# Nanobody variants against a probable dihydroneopterin aldolase

The nanobody covered a mostly helical surface of the probable dihydroneopterin aldolase from Chlamydia pneumoniae, where hydrophobic side chains lay among serines and acidic residues. Every structure and binding outcome described here was predicted by computation, and none was measured.

Target sequence: MIAIERYQLIISKFRMWLFLGCSVEERHFKQPVLISVTFSYNEVPSACLSDKLSDACCYLEVTSLIEEIANTKPYALIEHLANELFDSLVISFGDKASKIDLEVEKERPPVPNLLNPIKFTISKELCPSPVLSA

Starting nanobody sequence: EVQLVESGGGLVQPGRSLTLSCAASGFLFRLLPYGWYRQAPGKQRELVAAIRKNEIIYADSVKGRFTISRDNAKNSIYLQMNSLRPEDTALYYCARMLTFRTHPDRHVWGQGTQVTVSS

Predicted structure:
Amino acid sequence: MIAIERYQLIISKFRMWLFLGCSVEERHFKQPVLISVTFSYNEVPSACLSDKLSDACCYLEVTSLIEEIANTKPYALIEHLANELFDSLVISFGDKASKIDLEVEKERPPVPNLLNPIKFTISKELCPSPVLSA
Amino acid sequence: EVQLVESGGGLVQPGRSLTLSCAASGFLFRLLPYGWYRQAPGKQRELVAAIRKNEIIYADSVKGRFTISRDNAKNSIYLQMNSLRPEDTALYYCARMLTFRTHPDRHVWGQGTQVTVSS
């Protein structure tokens, strides 16, 4: 019998003020956009054993990369912003994690009668599960 | 506070080689794409080669002759230019890009290094 441990590094709700969306209000005023990233590992990450920053997904690098990409232009679509962010995250950190999840959230979308934030998510498995040896 | 300093330009004969270097600063050096652009007199700046962590691209006019590389330990980008032709004469710029799709007006640019190929 094999017990599978799950490991995650979670950067939750990194807030940015962005022009995002197509409405007149969204084109004129920045809104709070929350960006969350989860790095998942199917086996113990090297950083757990080495205590070396070079073995980790450095969250200062992750948040800095998010800022640089998100500020390139006033994005019209949450989907496009998410895709640009996700592509960069996979390229930068995909060799260190088994799965990357991204969530982009309009915290206060200007939509009458909408009670909850609008979210878009992307998830990608980056390494197939290894062949388990018994 | 990204700064880019190019070097290695010069006057060379056709068929010879040069190596351009770009010393870069910046917290995200190993994660972001870098590229070489060139601008001949009276022409628009054009991409020559770009490199990021998992991908390299080249302009068709330089494929097989030019090689871009990166040394993360030295925060440096290189362009090895072989079989140089007179039409390769240009001012060569190093650029820090945000993605391969980002418009060039969002790049950080160096000052440029001149390459002249003539008999």

Numbering runs sequentially along each chain, without an antibody scheme. Of the nanobody's three binding loops, CDR1 lay around target Glu61 and Ser64, CDR2 met target Ile91 and Ser92, and CDR3 reached target Thr72 and Glu84. Each step was made on the current lead, initially the starting design.

## Step 1: Leu28Arg + Arg52Trp + Thr99Tyr

Binder Leu28 in CDR1 rested on target Glu61 and Ser64, Arg52 in CDR2 touched target Ile91, and Thr99 in CDR3 grazed target Ile69, Glu84 and Ser88. Against the target, the mutant was predicted to perform probably worse than the current lead, and was set aside.

In a different pose, Arg28 hydrogen-bonded to target Ser64, while both new aromatics met target Ile91. The added bulk may have disfavored the original arrangement.

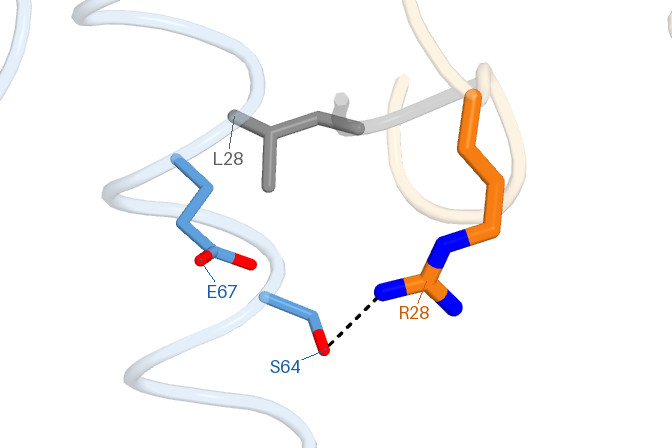
Leu28Arg near target Ser64 and Glu67, with the old binder laid onto the new pose, the old side chain gray, the new one orange and target residues blue. In every panel, a dashed line is a polar contact in that particular model; the text counts only contacts that most of the models share.

## Step 2: Arg52Gln + Leu98Pro + Arg101Thr

Binder Arg52 touched target Ile91. In CDR3, Leu98 lay against target Glu68 and Thr72, and Arg101 formed salt bridges with target Glu84 and Asp87. The variant's computed affinity seemed higher than the current lead's, and all three mutations were carried forward.

Gln52 still met target Ile91, Pro98 kept target Thr72, and binder Leu32 reached target Glu68. Thr101 had no stable partner, so the salt bridges appeared dispensable in this combination. Proline may have stiffened CDR3, though its contribution was not isolated.

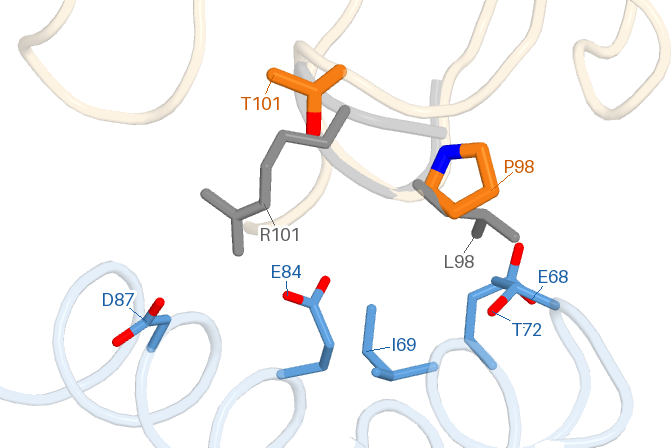
Leu98Pro and Arg101Thr with target Glu68, Thr72, Glu84 and Asp87.

## Step 3: Leu28Tyr + Gln52Leu

Binder Leu28 sat against target Glu61 and Ser64, and Gln52 against target Ile91. The prediction suggested that this pair might render the binder far less potent at binding than the current lead, which was retained.

No reliable pose emerged, so contacts could not explain the loss or assign it to either mutation.

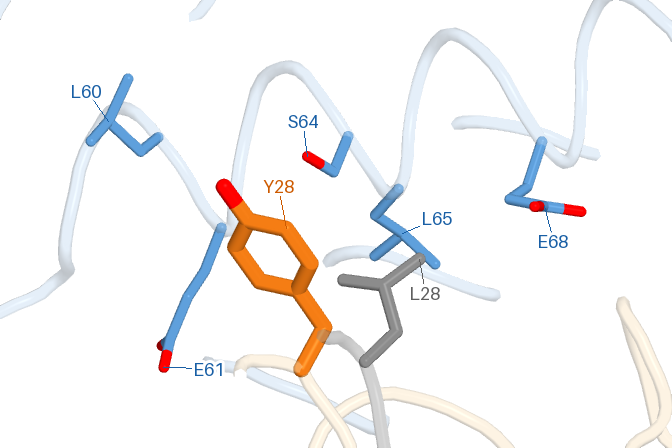
Leu28Tyr with target Glu61, Ser64, Leu65 and Glu68.

## Step 4: Ile57Lys

Binder Ile57 in CDR2 had no consistent target contact. Compared with the current lead, Ile57Lys was predicted to preserve affinity, and it was not adopted.

Lysine found no partner either, and only neighboring parts of the interface adjusted. The position probably lay too far out for its charge to matter.

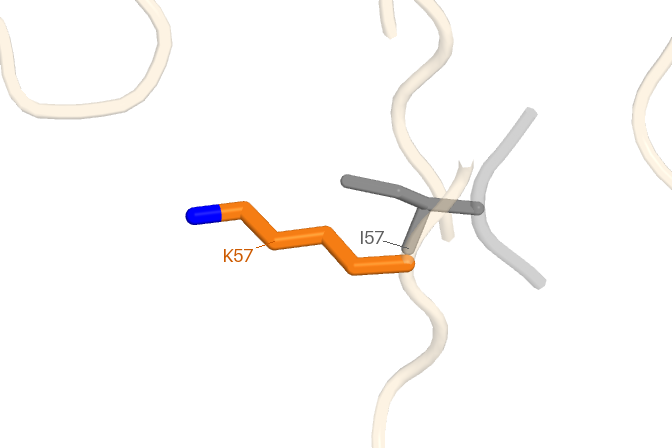
Ile57Lys, with no target residue close enough to draw.

## Step 5: Thr99Trp

Binder Thr99 only brushed target Ile69. Relative to the current lead, Thr99Trp made the modelled interaction far weaker and was dropped.

The binder could no longer be placed with confidence. A light contact need not imply spare room, and the large indole ring probably did not fit against the target's helices.

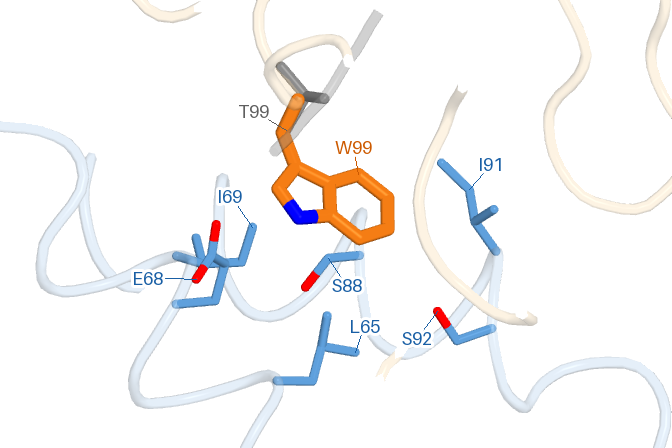
Thr99Trp with target Leu65, Ile69, Ser88 and Ile91.

## Step 6: Phe100Met

Binder Phe100 in CDR3 made no lasting contact with the target. When it became methionine, predicted binding stayed put, and the current lead was kept.

Met100 was equally unengaged, which plausibly explained the tolerance. Elsewhere, binder Leu28 traded target Glu61 for Leu65 and Glu68.

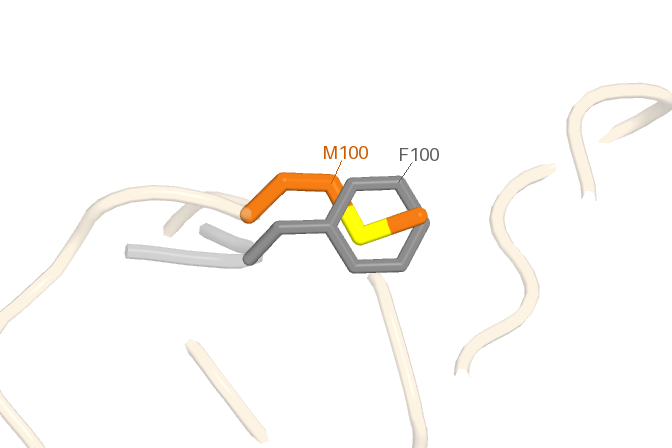
Phe100Met, with no target residue near enough to show.

## Step 7: Leu28Thr + Leu32Asn

In CDR1, Leu28 contacted target Glu61 and Ser64, and Leu32 leaned on target Glu68. The double mutant performed far worse than the current lead in the prediction and was discarded.

It had no dependable pose. Replacing both leucines with polar residues may have removed needed nonpolar surface, although neither mutation was tested alone.

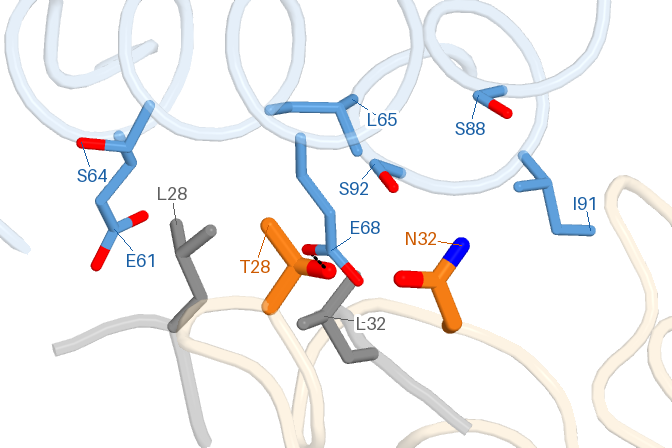
Leu28Thr and Leu32Asn with target Glu61, Ser64, Leu65 and Glu68.

## Step 8: Glu55Val

Binder Glu55 in CDR2 had no regular target partner. The variant's predicted affinity appeared higher than the current lead's, and Glu55Val was carried forward.

Val55 settled against target Ile91. In CDR3, Thr99 now pressed on target Ile69, Thr101 hydrogen-bonded to target Glu84, and Arg106 reached target Lys73, while CDR1 Leu28 lost target Glu61. Valine likely helped by covering a hydrophobic side chain, and removing a negative charge may also have suited this acidic surface.

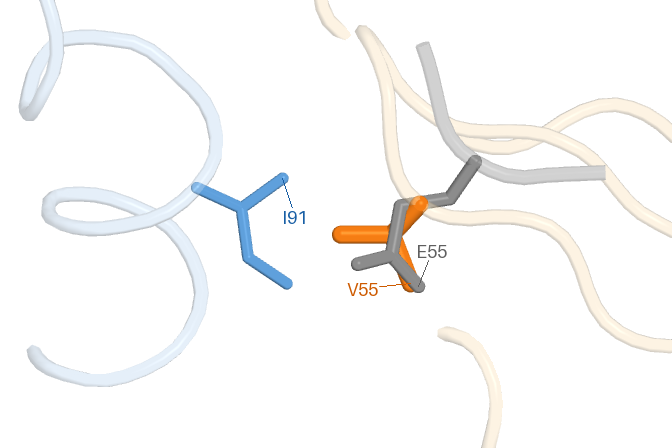
Glu55Val beside target Ile91.

## Step 9: Val55Ile

Binder Val55 rested on target Ile91. The calculation suggested that isoleucine might leave the binder as potent at binding as the current lead, so valine stayed.

Ile55 held the same contact, with offsetting gains and losses elsewhere. Either branched hydrophobic residue seemed sufficient.

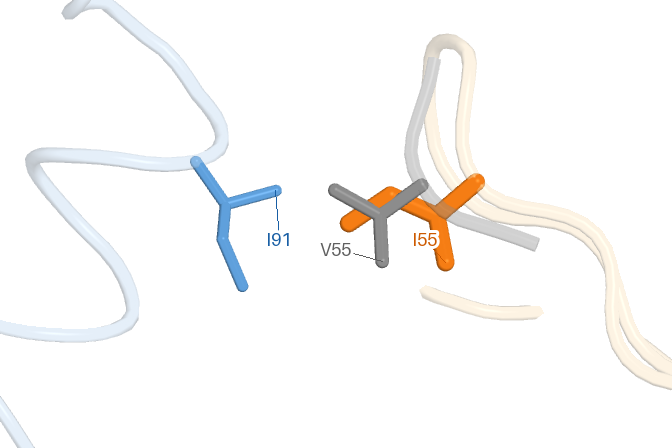
Val55Ile beside target Ile91.

## Step 10: Gln52Leu

Binder Gln52 lay against target Ile91. Gln52Leu was predicted to preserve the current lead's affinity and was not taken up.

Leu52 maintained that contact, suggesting that the amide was not essential. This pointed to Leu28Tyr as the likelier cause of the loss in step 3, although that variant also lacked Val55.

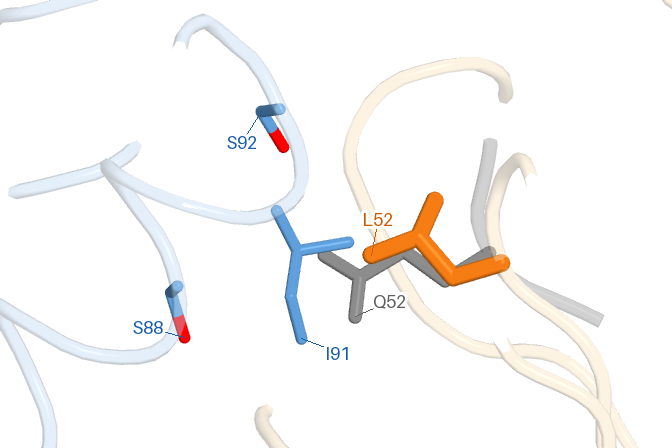
Gln52Leu with target Ser88, Ile91 and Ser92.

## Step 11: Gln52Ile

Binder Gln52, still touching target Ile91, was next changed to isoleucine. Relative to the current lead, this made the computed interaction far weaker, and glutamine remained.

No trustworthy pose was obtained. Since leucine was tolerated, shape was a likelier cause than hydrophobicity: isoleucine branches right beside the backbone and may have crowded CDR2.

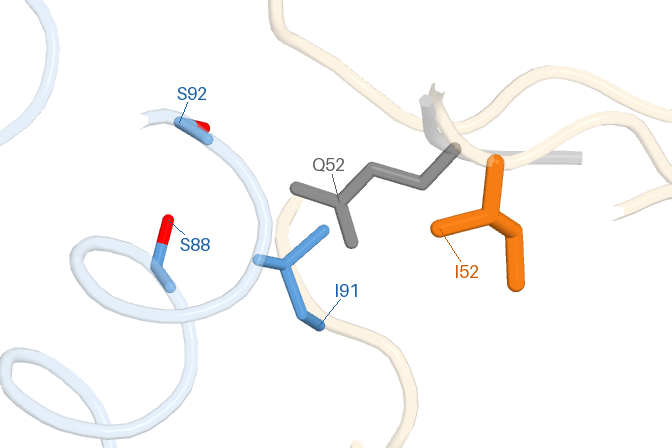
Gln52Ile with target Ser88, Ile91 and Ser92.

## Step 12: Pro98Phe + Arg106Gln

Binder Pro98 touched target Thr72. Arg106, also in CDR3, lay along target Thr72 and Lys73 and hydrogen-bonded to the former's backbone. With both mutations, predicted binding went down, and the current lead stood.

Phe98 reached target Glu68 and Thr72, but Gln106 only skimmed the latter. Target Glu68 lost its contact with binder Leu32 and a salt bridge with binder Arg96. The ring may have displaced those partners, while the shorter glutamine offered less cover.

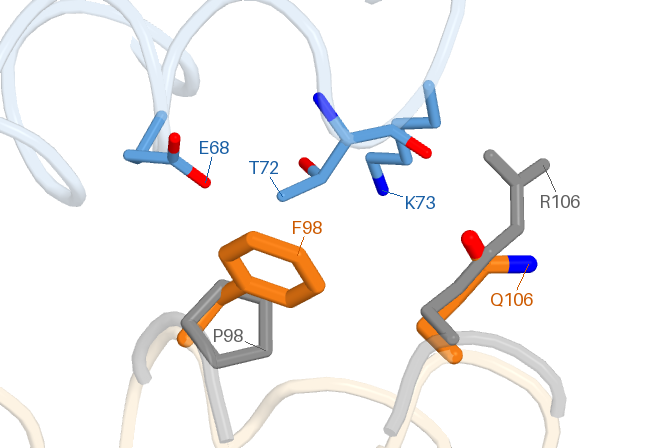
Pro98Phe and Arg106Gln with target Glu68, Thr72 and Lys73.

## Step 13: Gln52Ser + Lys53His + Thr101Tyr

Binder Gln52 and Lys53 both touched target Ile91. Lys53 also met target Ser92, bonded to its backbone and formed a salt bridge with target Asp95, while Thr101 hydrogen-bonded to target Glu84. This form was predicted to perform far worse than the current lead and was rejected.

Ser52 scarcely reached target Ile91, His53 made hydrogen bonds but no salt bridge, and Tyr101 had no stable partner. Binder Leu32, Pro98 and Thr99 also lost contacts, so the damage was probably spread across the loops.

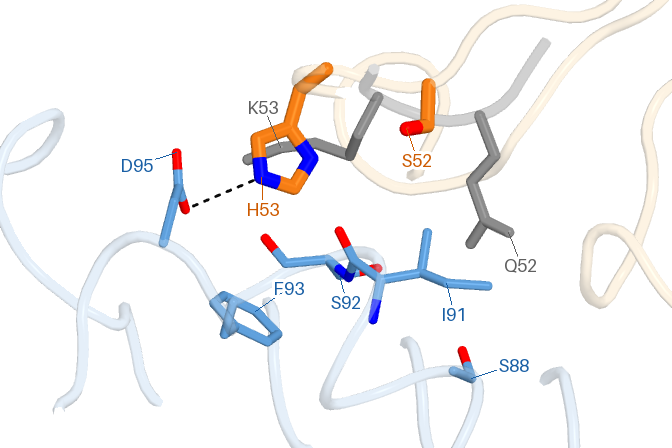
Lys53His and Gln52Ser with target Ile91, Ser92 and Asp95.

## Step 14: Thr99Met

Binder Thr99 sat against target Ile69. The variant's modelled affinity seemed lower than the current lead's, so threonine was kept.

Met99 touched target Ile69, Thr72 and Glu84, but binder Thr101 lost its hydrogen bond and binder Arg106 left target Lys73. As with tryptophan, a larger residue may have disturbed the loop's fit, despite reaching further.

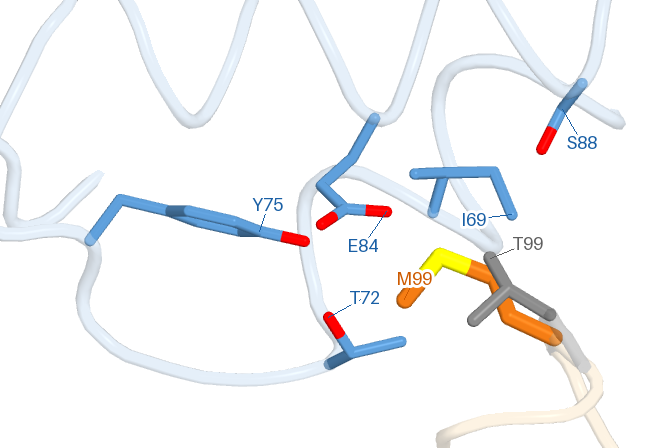
Thr99Met with target Ile69, Thr72, Tyr75 and Glu84.

## Step 15: Thr101Gly + His103Asp + Arg106Phe

In CDR3, Thr101 bonded to target Glu84, His103 had no steady partner, and Arg106 engaged target Thr72 and Lys73. By prediction, these mutations might leave the binder about as potent at binding as the current lead. They were not carried forward.

Gly101 and Asp103 made no persistent contacts, while Phe106 covered target Thr72 and Lys73, and binder Gln52 gained a hydrogen bond to target Ser88. A ring could apparently stand in for arginine, though gains and losses may have cancelled.

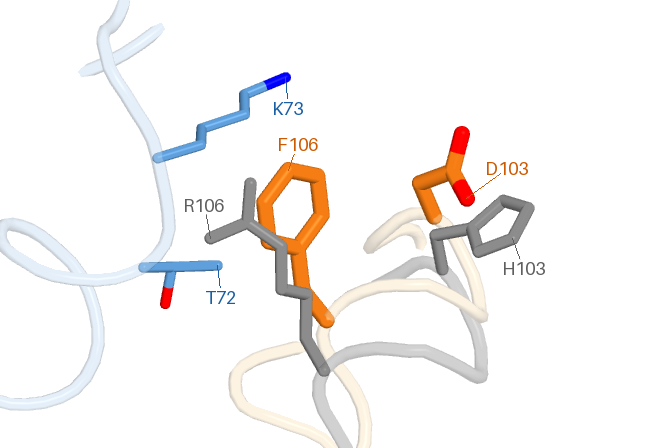
Arg106Phe and His103Asp with target Thr72 and Lys73.

## Step 16: Phe100Leu + Arg106Tyr

Binder Phe100 grazed target Ile91, and Arg106 lay on target Thr72 and Lys73 with its backbone-directed hydrogen bond. The pair was predicted to enhance affinity over the current lead, and both mutations were adopted.

Leu100 remained marginal, Tyr106 covered the same target residues without the hydrogen bond, and binder Gln52 bonded to target Ser88. The ring plausibly suited the nonpolar parts of threonine and lysine, but neither mutation could be credited alone.

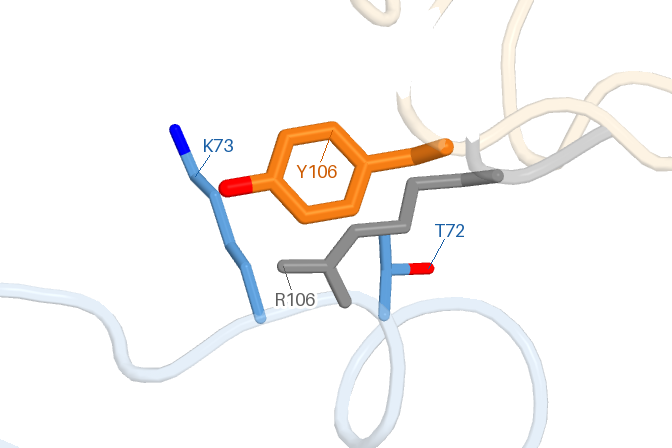
Arg106Tyr with target Thr72 and Lys73.

## Step 17: Tyr106Asp

Binder Tyr106 spanned target Thr72 and Lys73. Relative to the current lead, aspartate made the predicted interaction slightly weaker, and tyrosine stayed.

Asp106 kept only target Thr72 and formed no salt bridge with the lysine, perhaps because it was too short. Binder Leu31 also lost target Ser92 and Phe93.

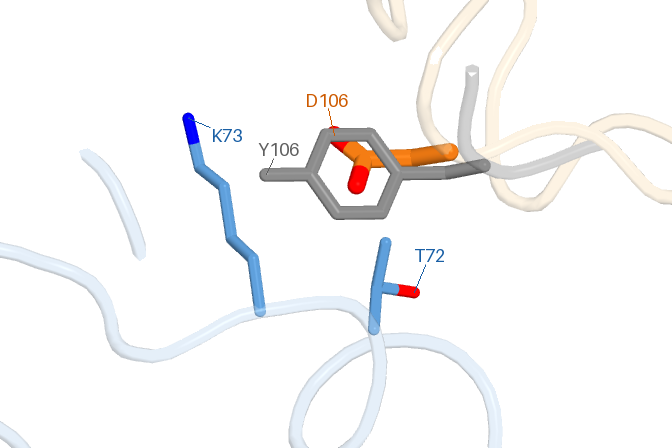
Tyr106Asp with target Thr72 and Lys73.

## Step 18: Leu31His + Pro98Gln + Tyr106Glu

Binder Leu31 in CDR1 bridged target Glu61, Ser92 and Phe93. Pro98 touched target Thr72, and Tyr106 covered target Thr72 and Lys73. With these mutations, computed binding went down sharply, and the current lead was retained.

The pose shifted. His31 and Gln98 made new hydrogen bonds, and Glu106 formed a salt bridge with target Lys73 but approached the like-charged target Glu84. Binder Phe27 lost target Leu60, Glu61 and Ser64. The polar gains apparently could not repay the lost packing.

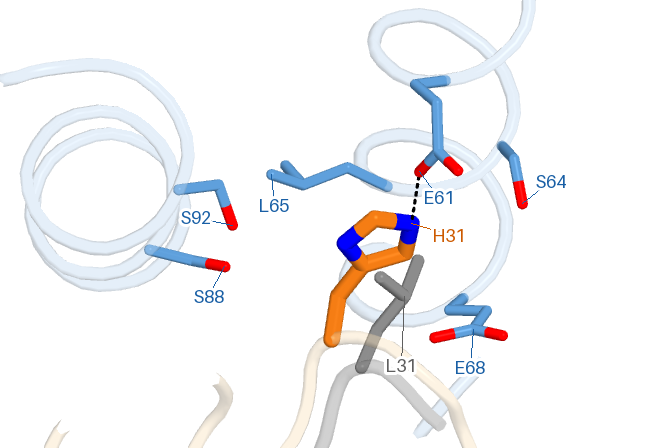
Leu31His with target Glu61, Leu65, Glu68 and Ser88, the old binder laid onto the new pose.

## Arg52Gln + Glu55Val + Leu98Pro + Phe100Leu + Arg101Thr + Arg106Tyr

The best design combined steps 2, 8 and 16. Its predicted binding was far better than the starting design's, and its interface was modelled with moderate confidence.

Final nanobody sequence: EVQLVESGGGLVQPGRSLTLSCAASGFLFRLLPYGWYRQAPGKQRELVAAIQKNVIIYADSVKGRFTISRDNAKNSIYLQMNSLRPEDTALYYCARMPTLTTHPDYHVWGQGTQVTVSS

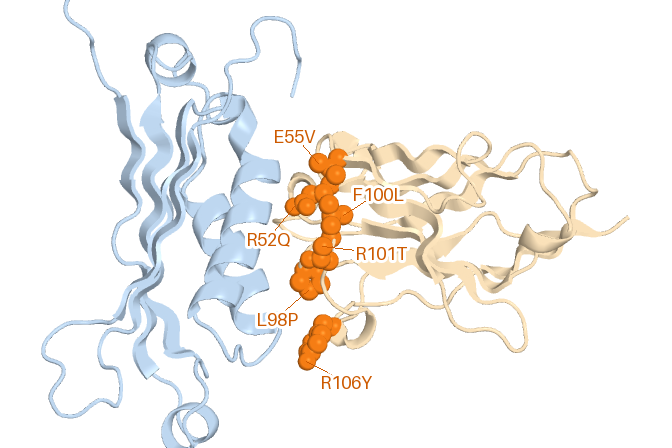
The final complex, with the target pale blue, the binder pale orange and side chains differing from the start as orange spheres.

The predictions favored a hydrophobic CDR1, with Phe27, Leu28, Leu31 and Leu32 along the target helix from Leu60 to Glu68, and Arg30 paired with target Glu61. In CDR2, they favored surrounding target Ile91 with valine or isoleucine at 55 and glutamine or leucine at 52, while Lys53 reached target Asp95. In CDR3, they favored compact Pro98 and Thr99 against target Thr72 and Ile69, and a broad side chain such as Tyr106 across target Thr72 and Lys73. Binder positions 57 and 100 tolerated the mutations tried.

The predictions disfavored bulk at binder position 99 and isoleucine at 52, along with combinations that replaced the CDR1 leucines, even where new hydrogen bonds appeared.